Q: How can an antibody grip a site where greasy side chains sit among charges and exposed backbone, all needing different partners? The target is pyrimidine/purine nucleoside phosphorylase from Geotalea uraniireducens.

Target sequence: MSEFKNVTIIREANVYFNGGVTSRTIIFDSGCKKTLGVMMPGDYEFNTGSAELMEILSGDLDVLLPGADSWQTIKGGESFDVPANAAFKLKVKSLTDYCCSFLD

Starting antibody Fv: VH: QVQLQQSGPRLVRPSQTLSLTCAISGDSVTNEFYSWSWIRQSPSRGLEWLGRTYNNPLRKNDYAVSVKSRITVNPDTSRNQFTLQLNSVTPEDTALYYCARAPRGPFQSSINPPDYWGQGTLVTVSS VL: QSALTQPASVSGSPGQSITISCTGTSSDDGRLLLVNWYQQHPDKAPKVLLYETSKRPSGVSSRFSGSKSGNTASLTISGLQAEDQADYHCSSLGSNRRLVFGGGTKLTVL

Predicted structure:
């Protein structure tokens, strides 16, 4: 979907890697949240608390998921899941636009 | 596996500074994807979140309104720990104090519930 | 003093369902945003039962469920068991990303 309606936005940005990865937190009337953000080209390593669904709206990246032996290419229009309490790596090859959802 | 070990005095006199330390093993206080909080609990007020530190170049620590004039939370990278300093304490500050870690990664907000807690330190403020 | 209001106590019998409420206010510090629920047994730190209103962490029984309507969130425990006797707390997002807690509810299983 191309829009979120009737949401609460936390005005302060989430900023990581000195600006390489950024987002804003969106809170829905249901009481759940997502983040909308941008990633600059670069190599990043992340930790999760909750499991996550990463939707890549536009971009080109490789992901190394926990326990994987090889990198997987993800492009705009694709998505990937990351398990809770895990580490994963990204090689962001181009400016990337993303939406992150938090799973049970 | 992550463990949080608390230390500090259990008795503090009114008007003095309460200082507690939380040592971290299994993670780093500089980890960008977590925040480090102090939370206290008393029979009269229940649970109270006091404040947190985290690695954010755009903004300083977050503190509860009720204590923001008296509180400082400091990371110590060399010892991999963080501290609570609460100035000018009164008997109202008598409580069980916890340190805690919460996820905040780039895909998460800094408002997630804590996933690891220290063992708790009962601090009494009295003459 | 708590921005979020919980009943001081509730009770139920084994096998029953019970509900614990958490009511906010219309103010920026009392609105219910991202409600969490915690279980606390005596002499232990709180443990997260639910987050984001209704999501369960791995290892938490499906007997625990959560919902929100308007400015009231609810924790429901179905199939009540003796081990559920504990204190229960809610929390939500306050202004400037502060975490605010309710006053707590003591659940007695009779």
């Amino acid at each position: 979907m191309s829009e979120f309606k009737n949401v609460t936005i936390i005005r302060e940005a989430n900023v990581y890697f000195n600006g390489g990865v950024t987002s804003r937190t969106i809170i829905f009337d249901s009481g759940c949240k997502k983040t909308l953000g941008v990633m600059m080209p670069g190599d990043y390593e992340f930790n999760t608390g909750s499991a996550e669904l990463m939707e890549i709206l536009s971009g080109d990246l490789d992901v190394l998921l926990p326990g994987a032996d090889s990198w997987q290419t993800i492009k705009g229009g694709e998505s990937f899941d990351v398990p809770a309490n895990a580490a994963f790596k990204l090689k962001v090859k181009s400016l990337t636009d993303y939406c992150c959802s938090f799973l049970d | 596996q992550v463990q949080l070990q608390q230390s500090g005095p259990r008795l503090v006199r009114p008007s003095q500074t309460l200082s507690l330390t939380c040592a971290i093993s299994g993670d780093s206080v500089t980890n960008e994807f977590y925040s480090w909080s102090w939370i206290r609990q008393s029979p009269s007020r229940g649970l109270e979140w006091l404040g947190r530190t985290y690695n954010n170049p755009l903004r300083k620590n977050d503190y509860a309104v009720s204590v923001k004039s008296r509180i400082t939370v400091n990371p110590d990278t060399s010892r991999n720990q963080f501290t609570l300093q609460l100035n000018s304490v009164t008997p109202e500050d008598t409580a069980l104090y916890y340190c805690a870690r919460a996820p905040r990664g780039p895909f998460q907000s800094s408002i997630n519930p804590p996933d690891y807690w220290g063992q708790g330190t009962l601090v009494t403020v009295s003459s | 003093q708590s921005a979020l209001t919980q009943p001081a106590s509730v009770s139920g019998s084994p096998g029953q369902s019970i509900t614990i409420s958490c009511t906010g206010t219309s103010s920026d510090d009392g609105r219910l945003l991202l409600v969490n629920w915690y279980q606390q047994h005596p002499d232990k730190a709180p443990k997260v039962l639910l987050y984001e209103t209704s999501k369960r962490p791995s290892g938490v029984s499906s007997r625990f469920s959560g919902s929100k309507s308007g400015n009231t969130a609810s924790l429901t425990i179905s199939g009540l068991q003796a081990e559920d006797q504990a204190d229960y707390h809610c929390s939500s997002l306050g202004s400037n990303r502060r975490l605010v807690f309710g006053g707590g509810t003591k659940l007695t299983v009779l």

A: It has to bury nonpolar surface while satisfying the polar groups it shields from water. Every structure and outcome here is a computed estimate that only experiments could confirm. Numbering is sequential along each chain; antibody residues are marked VH or VL, and unmarked ones are the target's.

Q: The starting design is the incumbent, the best so far. What do VH Phe107Leu and VL Lys55Met do to it?

A: Predicted affinity decreases, so neither stays. VH Phe107 fills a largely hydrophobic pocket; the smaller leucine still meets Phe46, Met54, Tyr98 and Cys100 but loses Glu52, Phe88 and Phe102. VL Met55 cannot make lysine's hydrogen bond to the Phe102 backbone. Either loss could matter.

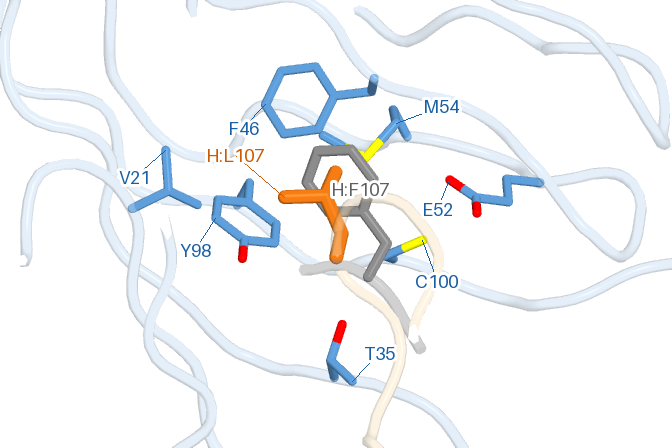
VH Phe107Leu, old side chain gray and new orange, with target Phe46, Met54 and Tyr98 in blue. Each close-up shows one of several predicted models, with close polar atoms joined by dashes; the text counts only contacts that most of the models share.

Q: And VH Phe107Leu with VH Glu32Trp?

A: The pair is predicted to be harmless but no improvement, so the incumbent stands. VH Trp32 trades a hydrogen bond to the Phe17 backbone for contact with Tyr16, Phe17 and Asn18. That may offset the leucine's loss of Phe46 and Phe88.

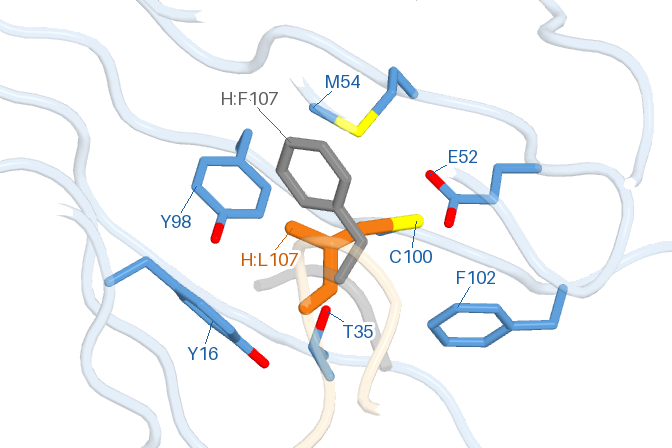
VH Phe107Leu among target Met54, Tyr98, Cys100 and Phe102.

Q: What about VL Leu34Gln and VL Lys55Thr?

A: This is expected to be a weaker binder and is dropped. The glutamine bonds to the Gly31 backbone but gives up leucine's contacts with Cys32 and Lys33. The short threonine loses the Phe102 backbone bond and only grazes Asp104, suggesting that reach matters there.

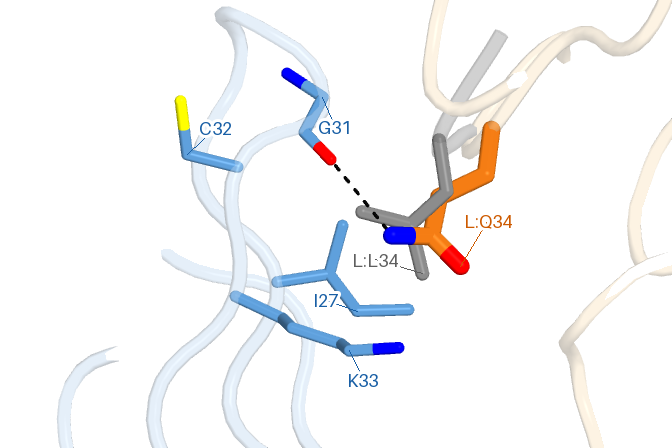
VL Leu34Gln beside target Ile27, Gly31, Cys32 and Lys33.

Q: How do VH Gln108Ser and VL Arg97Tyr fare?

A: Predicted affinity increases, and both enter the incumbent. The serine stays against Phe102 but loses glutamine's hydrogen bond to Glu52. The tyrosine lies against Ile10 and Glu12, replacing arginine's salt bridge with a bond to the Glu12 backbone, while VH Arg52 and VH Tyr54 now engage that glutamate. Neither swap can be credited alone.

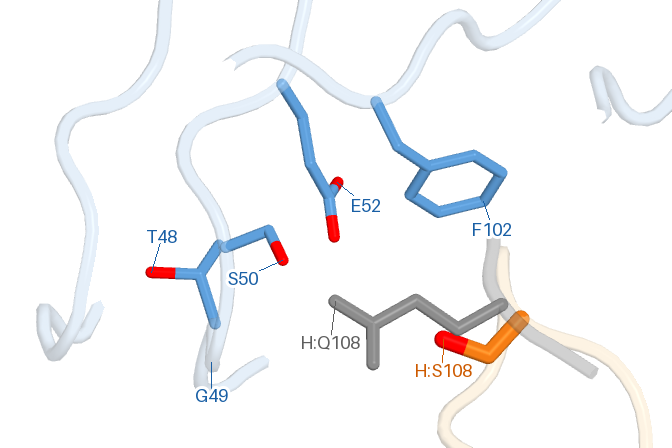
VH Gln108Ser near target Glu52 and Phe102.

Q: Suppose VH Ser108Gln restores the glutamine, alongside VL Thr53Val?

A: Predicted affinity is about unchanged, and the incumbent holds. The glutamine keeps the Phe102 contact, with the backbone hydrogen bond moving from Tyr16 to Lys33. The valine rests against Gly31, which threonine hardly reaches.

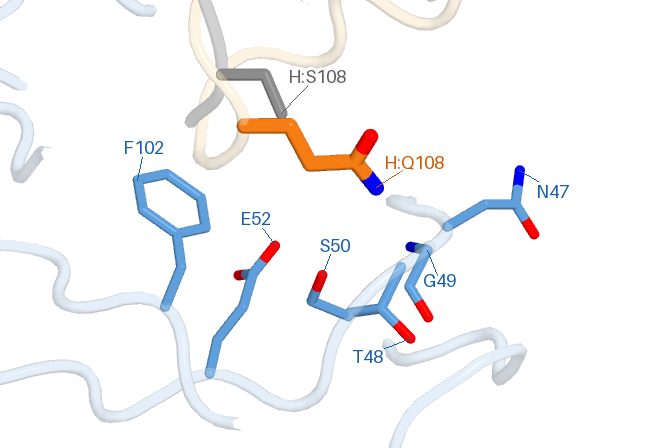
VH Ser108Gln near target Ser50, Glu52 and Phe102.

Q: What does VH Pro57Gly do alone?

A: It is predicted to improve binding and is kept. Proline only brushes Asn18, and glycine Val15, but neighbouring VH Asn56 gains hydrogen bonds to the Ala13 and Val15 backbone. Removing the rigid ring probably lets the loop settle against that stretch.

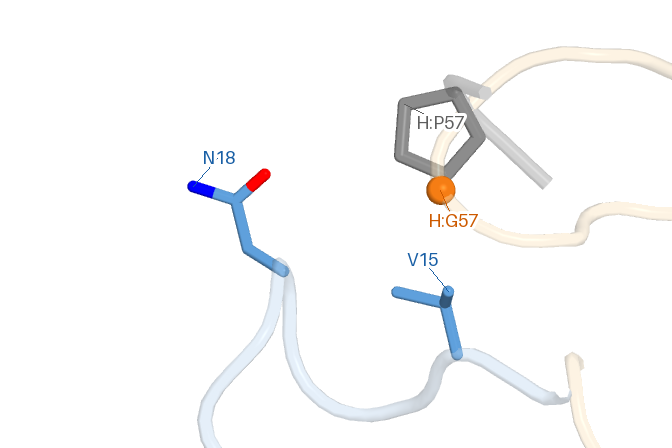
VH Pro57Gly with target Val15 and Asn18.

Q: And VH Ser109Gly with VH Asn112Gly?

A: This is probably a weaker binder, by the model, and is set aside. VH Gly109 gains a backbone bond to Tyr16 where serine makes only faint contacts, but VH Gly112 loses asparagine's hydrogen bond to Lys33, a plausible cost.

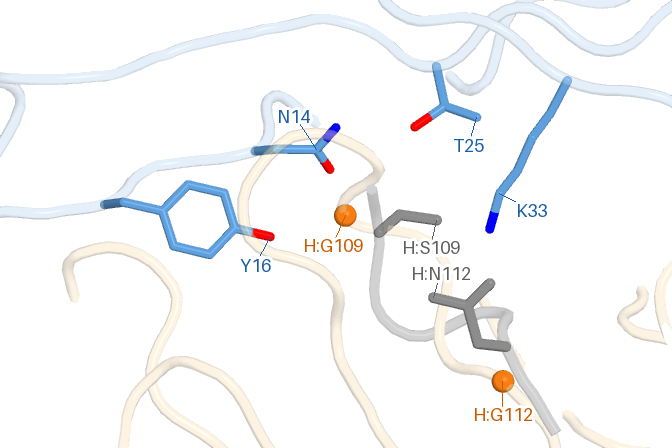
VH Ser109Gly and VH Asn112Gly with target Asn14, Tyr16, Thr25 and Lys33.

Q: What comes of VH Ser110Gly with VL Thr53Val?

A: The pair is predicted to be helpful and carries forward. The glycine just brushes Asn14, where serine has no lasting contact. The valine exchanges threonine's hydrogen bond to Gly31, present in this incumbent, for nonpolar contact. These small shifts do not clearly explain the gain.

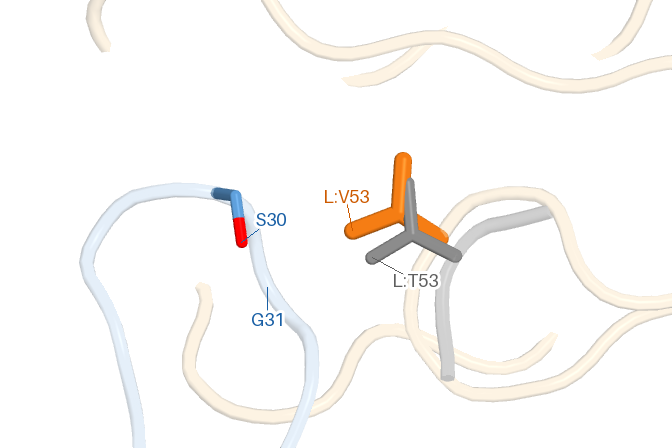
VL Thr53Val beside target Ser30 and Gly31.

Q: How about VH Glu32Tyr and VL Glu52Met?

A: They are predicted to impair binding and are discarded. The tyrosine lies along Tyr16 and Phe17, bonding to the backbone of Asn18 instead of Phe17. The methionine touches Cys32, Lys33 and Phe102 but forfeits glutamate's salt bridge and hydrogen bond with Lys33. Covering a lysine without balancing its charge may be costly.

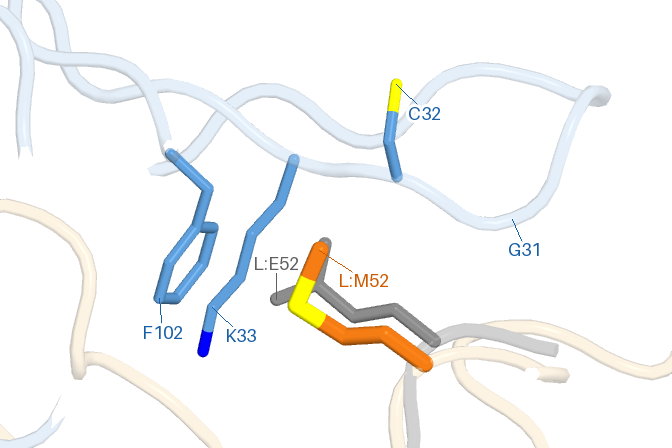
VL Glu52Met with target Cys32, Lys33 and Phe102.

Q: What happens with VH Gly57Lys and VL Leu34Ser?

A: Predicted affinity decreases sharply, so the incumbent remains. The lysine finds no steady partner, and VH Asn56 loses its bonds to Ala13 and Val15, consistent with that loop needing glycine. The serine hydrogen-bonds to Lys33 but abandons leucine's hydrophobic contact with Ile27.

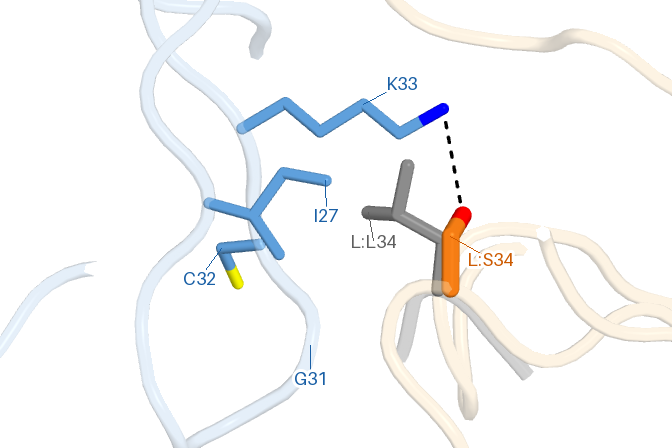
VL Leu34Ser near target Ile27 and Lys33.

Q: And VH Ser109Gly with VL Lys55Arg?

A: This is expected to be a stronger binder and becomes the incumbent. The arginine replaces lysine's bond to the Phe102 backbone with close contact there and a salt bridge to Asp104; its broad, charged tip plausibly suits both. The glycine gives up a hydrogen bond that serine now makes to Lys33, and its own effect is unresolved.

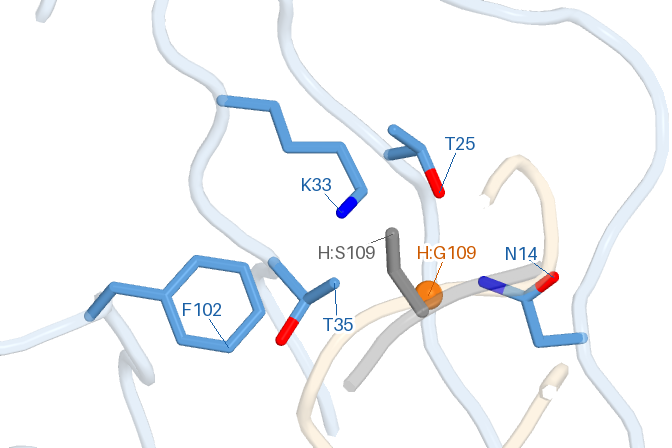
VH Ser109Gly among target Asn14, Thr25, Lys33 and Thr35.

Q: What about a trial combining VH Tyr34Phe, VH Gly105Ser and VL Arg98Gln?

A: By the model it is more likely to bind, and all three stay. VH Ser105 makes a backbone hydrogen bond to Tyr16, which the incumbent's glycine only skims, and VH Arg104 bonds to Tyr16 too. The other two positions have no steady target contact before or after, though indirect effects are possible.

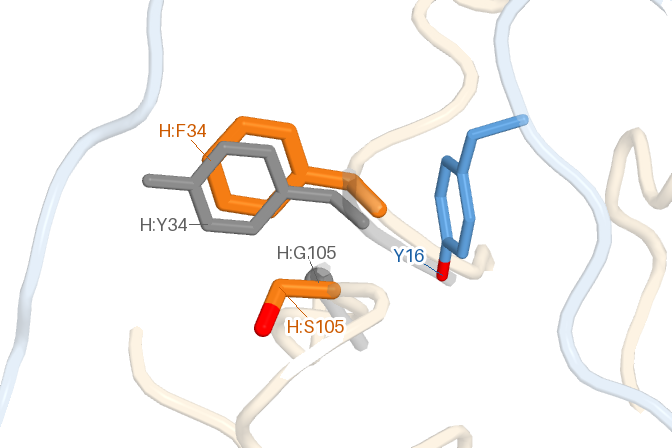
VH Gly105Ser and VH Tyr34Phe with target Tyr16.

Q: How do VH Lys60Tyr and VH Asn112Glu compare?

A: They are predicted to be very harmful, and neither is kept. The tyrosine loses lysine's salt bridge to Glu12 and finds no replacement. Glutamate might seem a natural partner for Lys33, yet it scarcely reaches it, and asparagine's hydrogen bond is gone. Opposite charge apparently needs suitable geometry too.

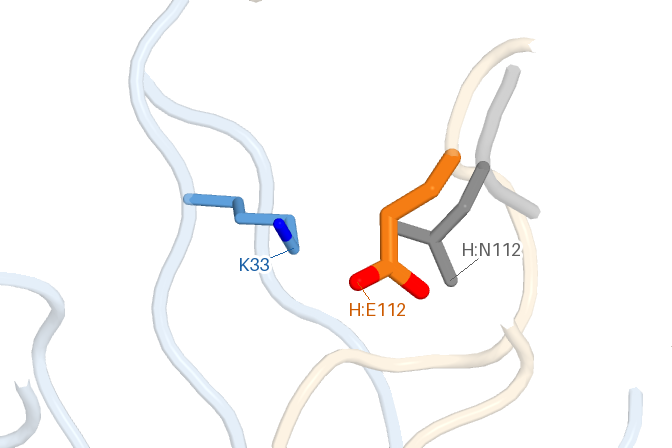
VH Asn112Glu with target Lys33.

Q: What of VH Glu32Gln, VH Ser105Gly and VL Tyr97Leu?

A: The model makes this less likely to bind, so the incumbent stays. The glutamine preserves the Phe17 backbone bond, but the glycine loses serine's bond to Tyr16. The leucine keeps Ile10 while releasing Glu12, as VH Tyr54 also lets go of that glutamate. Those polar losses are the likelier causes.

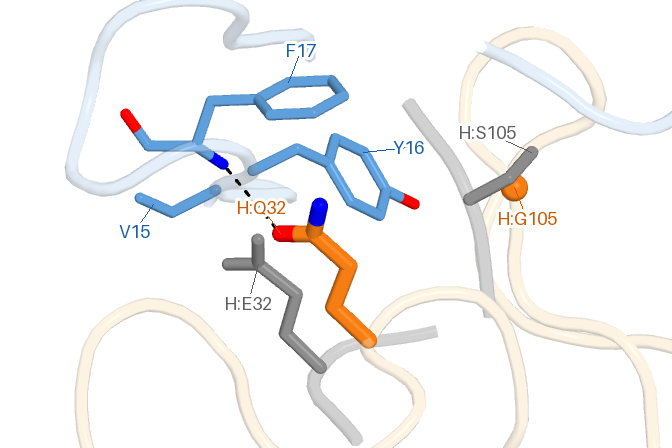
VH Glu32Gln and VH Ser105Gly near target Val15, Tyr16 and Phe17.

Q: And VH Gly57Pro, VH Gly110Pro and VL Arg55Lys?

A: A far weaker binder is expected, and the swaps are dropped. With VH Pro57, VH Asn56 loses its Ala13 bond. VH Pro110, rigid and lacking an amide hydrogen, loses glycine's backbone bond to Asn14. The lysine gives up arginine's Ser50 hydrogen bond and Asp104 salt bridge. All three may contribute.

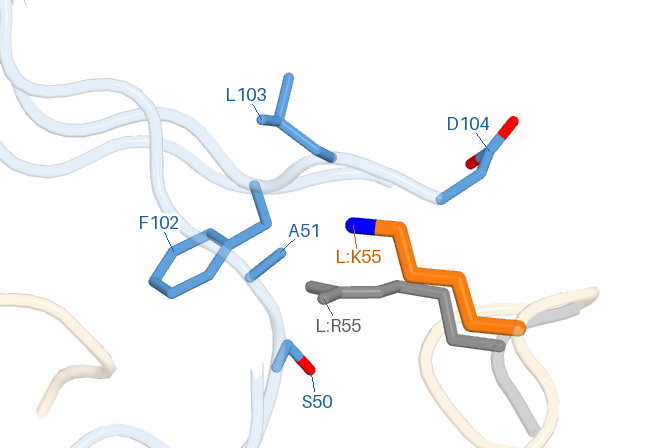
VL Arg55Lys beside target Ser50, Phe102 and Asp104.

Q: Which design comes out best overall?

A: The incumbent, with this sequence: VH: QVQLQQSGPRLVRPSQTLSLTCAISGDSVTNEFFSWSWIRQSPSRGLEWLGRTYNNGLRKNDYAVSVKSRITVNPDTSRNQFTLQLNSVTPEDTALYYCARAPRSPFSGGINPPDYWGQGTLVTVSS VL: QSALTQPASVSGSPGQSITISCTGTSSDDGRLLLVNWYQQHPDKAPKVLLYEVSRRPSGVSSRFSGSKSGNTASLTISGLQAEDQADYHCSSLGSNYQLVFGGGTKLTVL

Its VH carries Tyr34Phe, Pro57Gly, Gly105Ser, Gln108Ser, Ser109Gly and Ser110Gly; its VL carries Thr53Val, Lys55Arg, Arg97Tyr and Arg98Gln. It is expected to be a far stronger binder than the start, and its interface is confidently modelled.

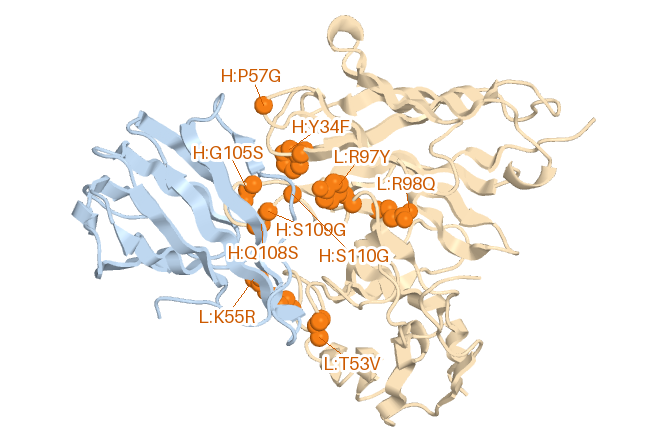
The final complex, target pale blue and binder pale orange, with side chains that differ from the start as orange spheres.

Q: So what does this target want from a binder?

A: The predictions favor a hydrophobic core with well-placed polar partners around it. VH Pro106 and VH Phe107 occupy the pocket, VH Phe33 meets Tyr16 and Phe17, and VL Leu34 covers Ile27. VL Glu52 and VH Asn112 hold Lys33, VH Lys60 and VL Tyr97 engage Glu12, VL Arg55 pairs with Asp104, and VH Ser105 bonds to Tyr16. Flexible VH Gly57 and VH Gly110 seem to allow backbone hydrogen bonding along Ala13 to Val15.

They disfavor proline at those glycines, lysine at VH 57, polar replacements for VL Leu34, and removing the partners of the target's charges. Only VH Pro57Gly is tried alone, so the other preferences are inferred from combined swaps and modelled contacts.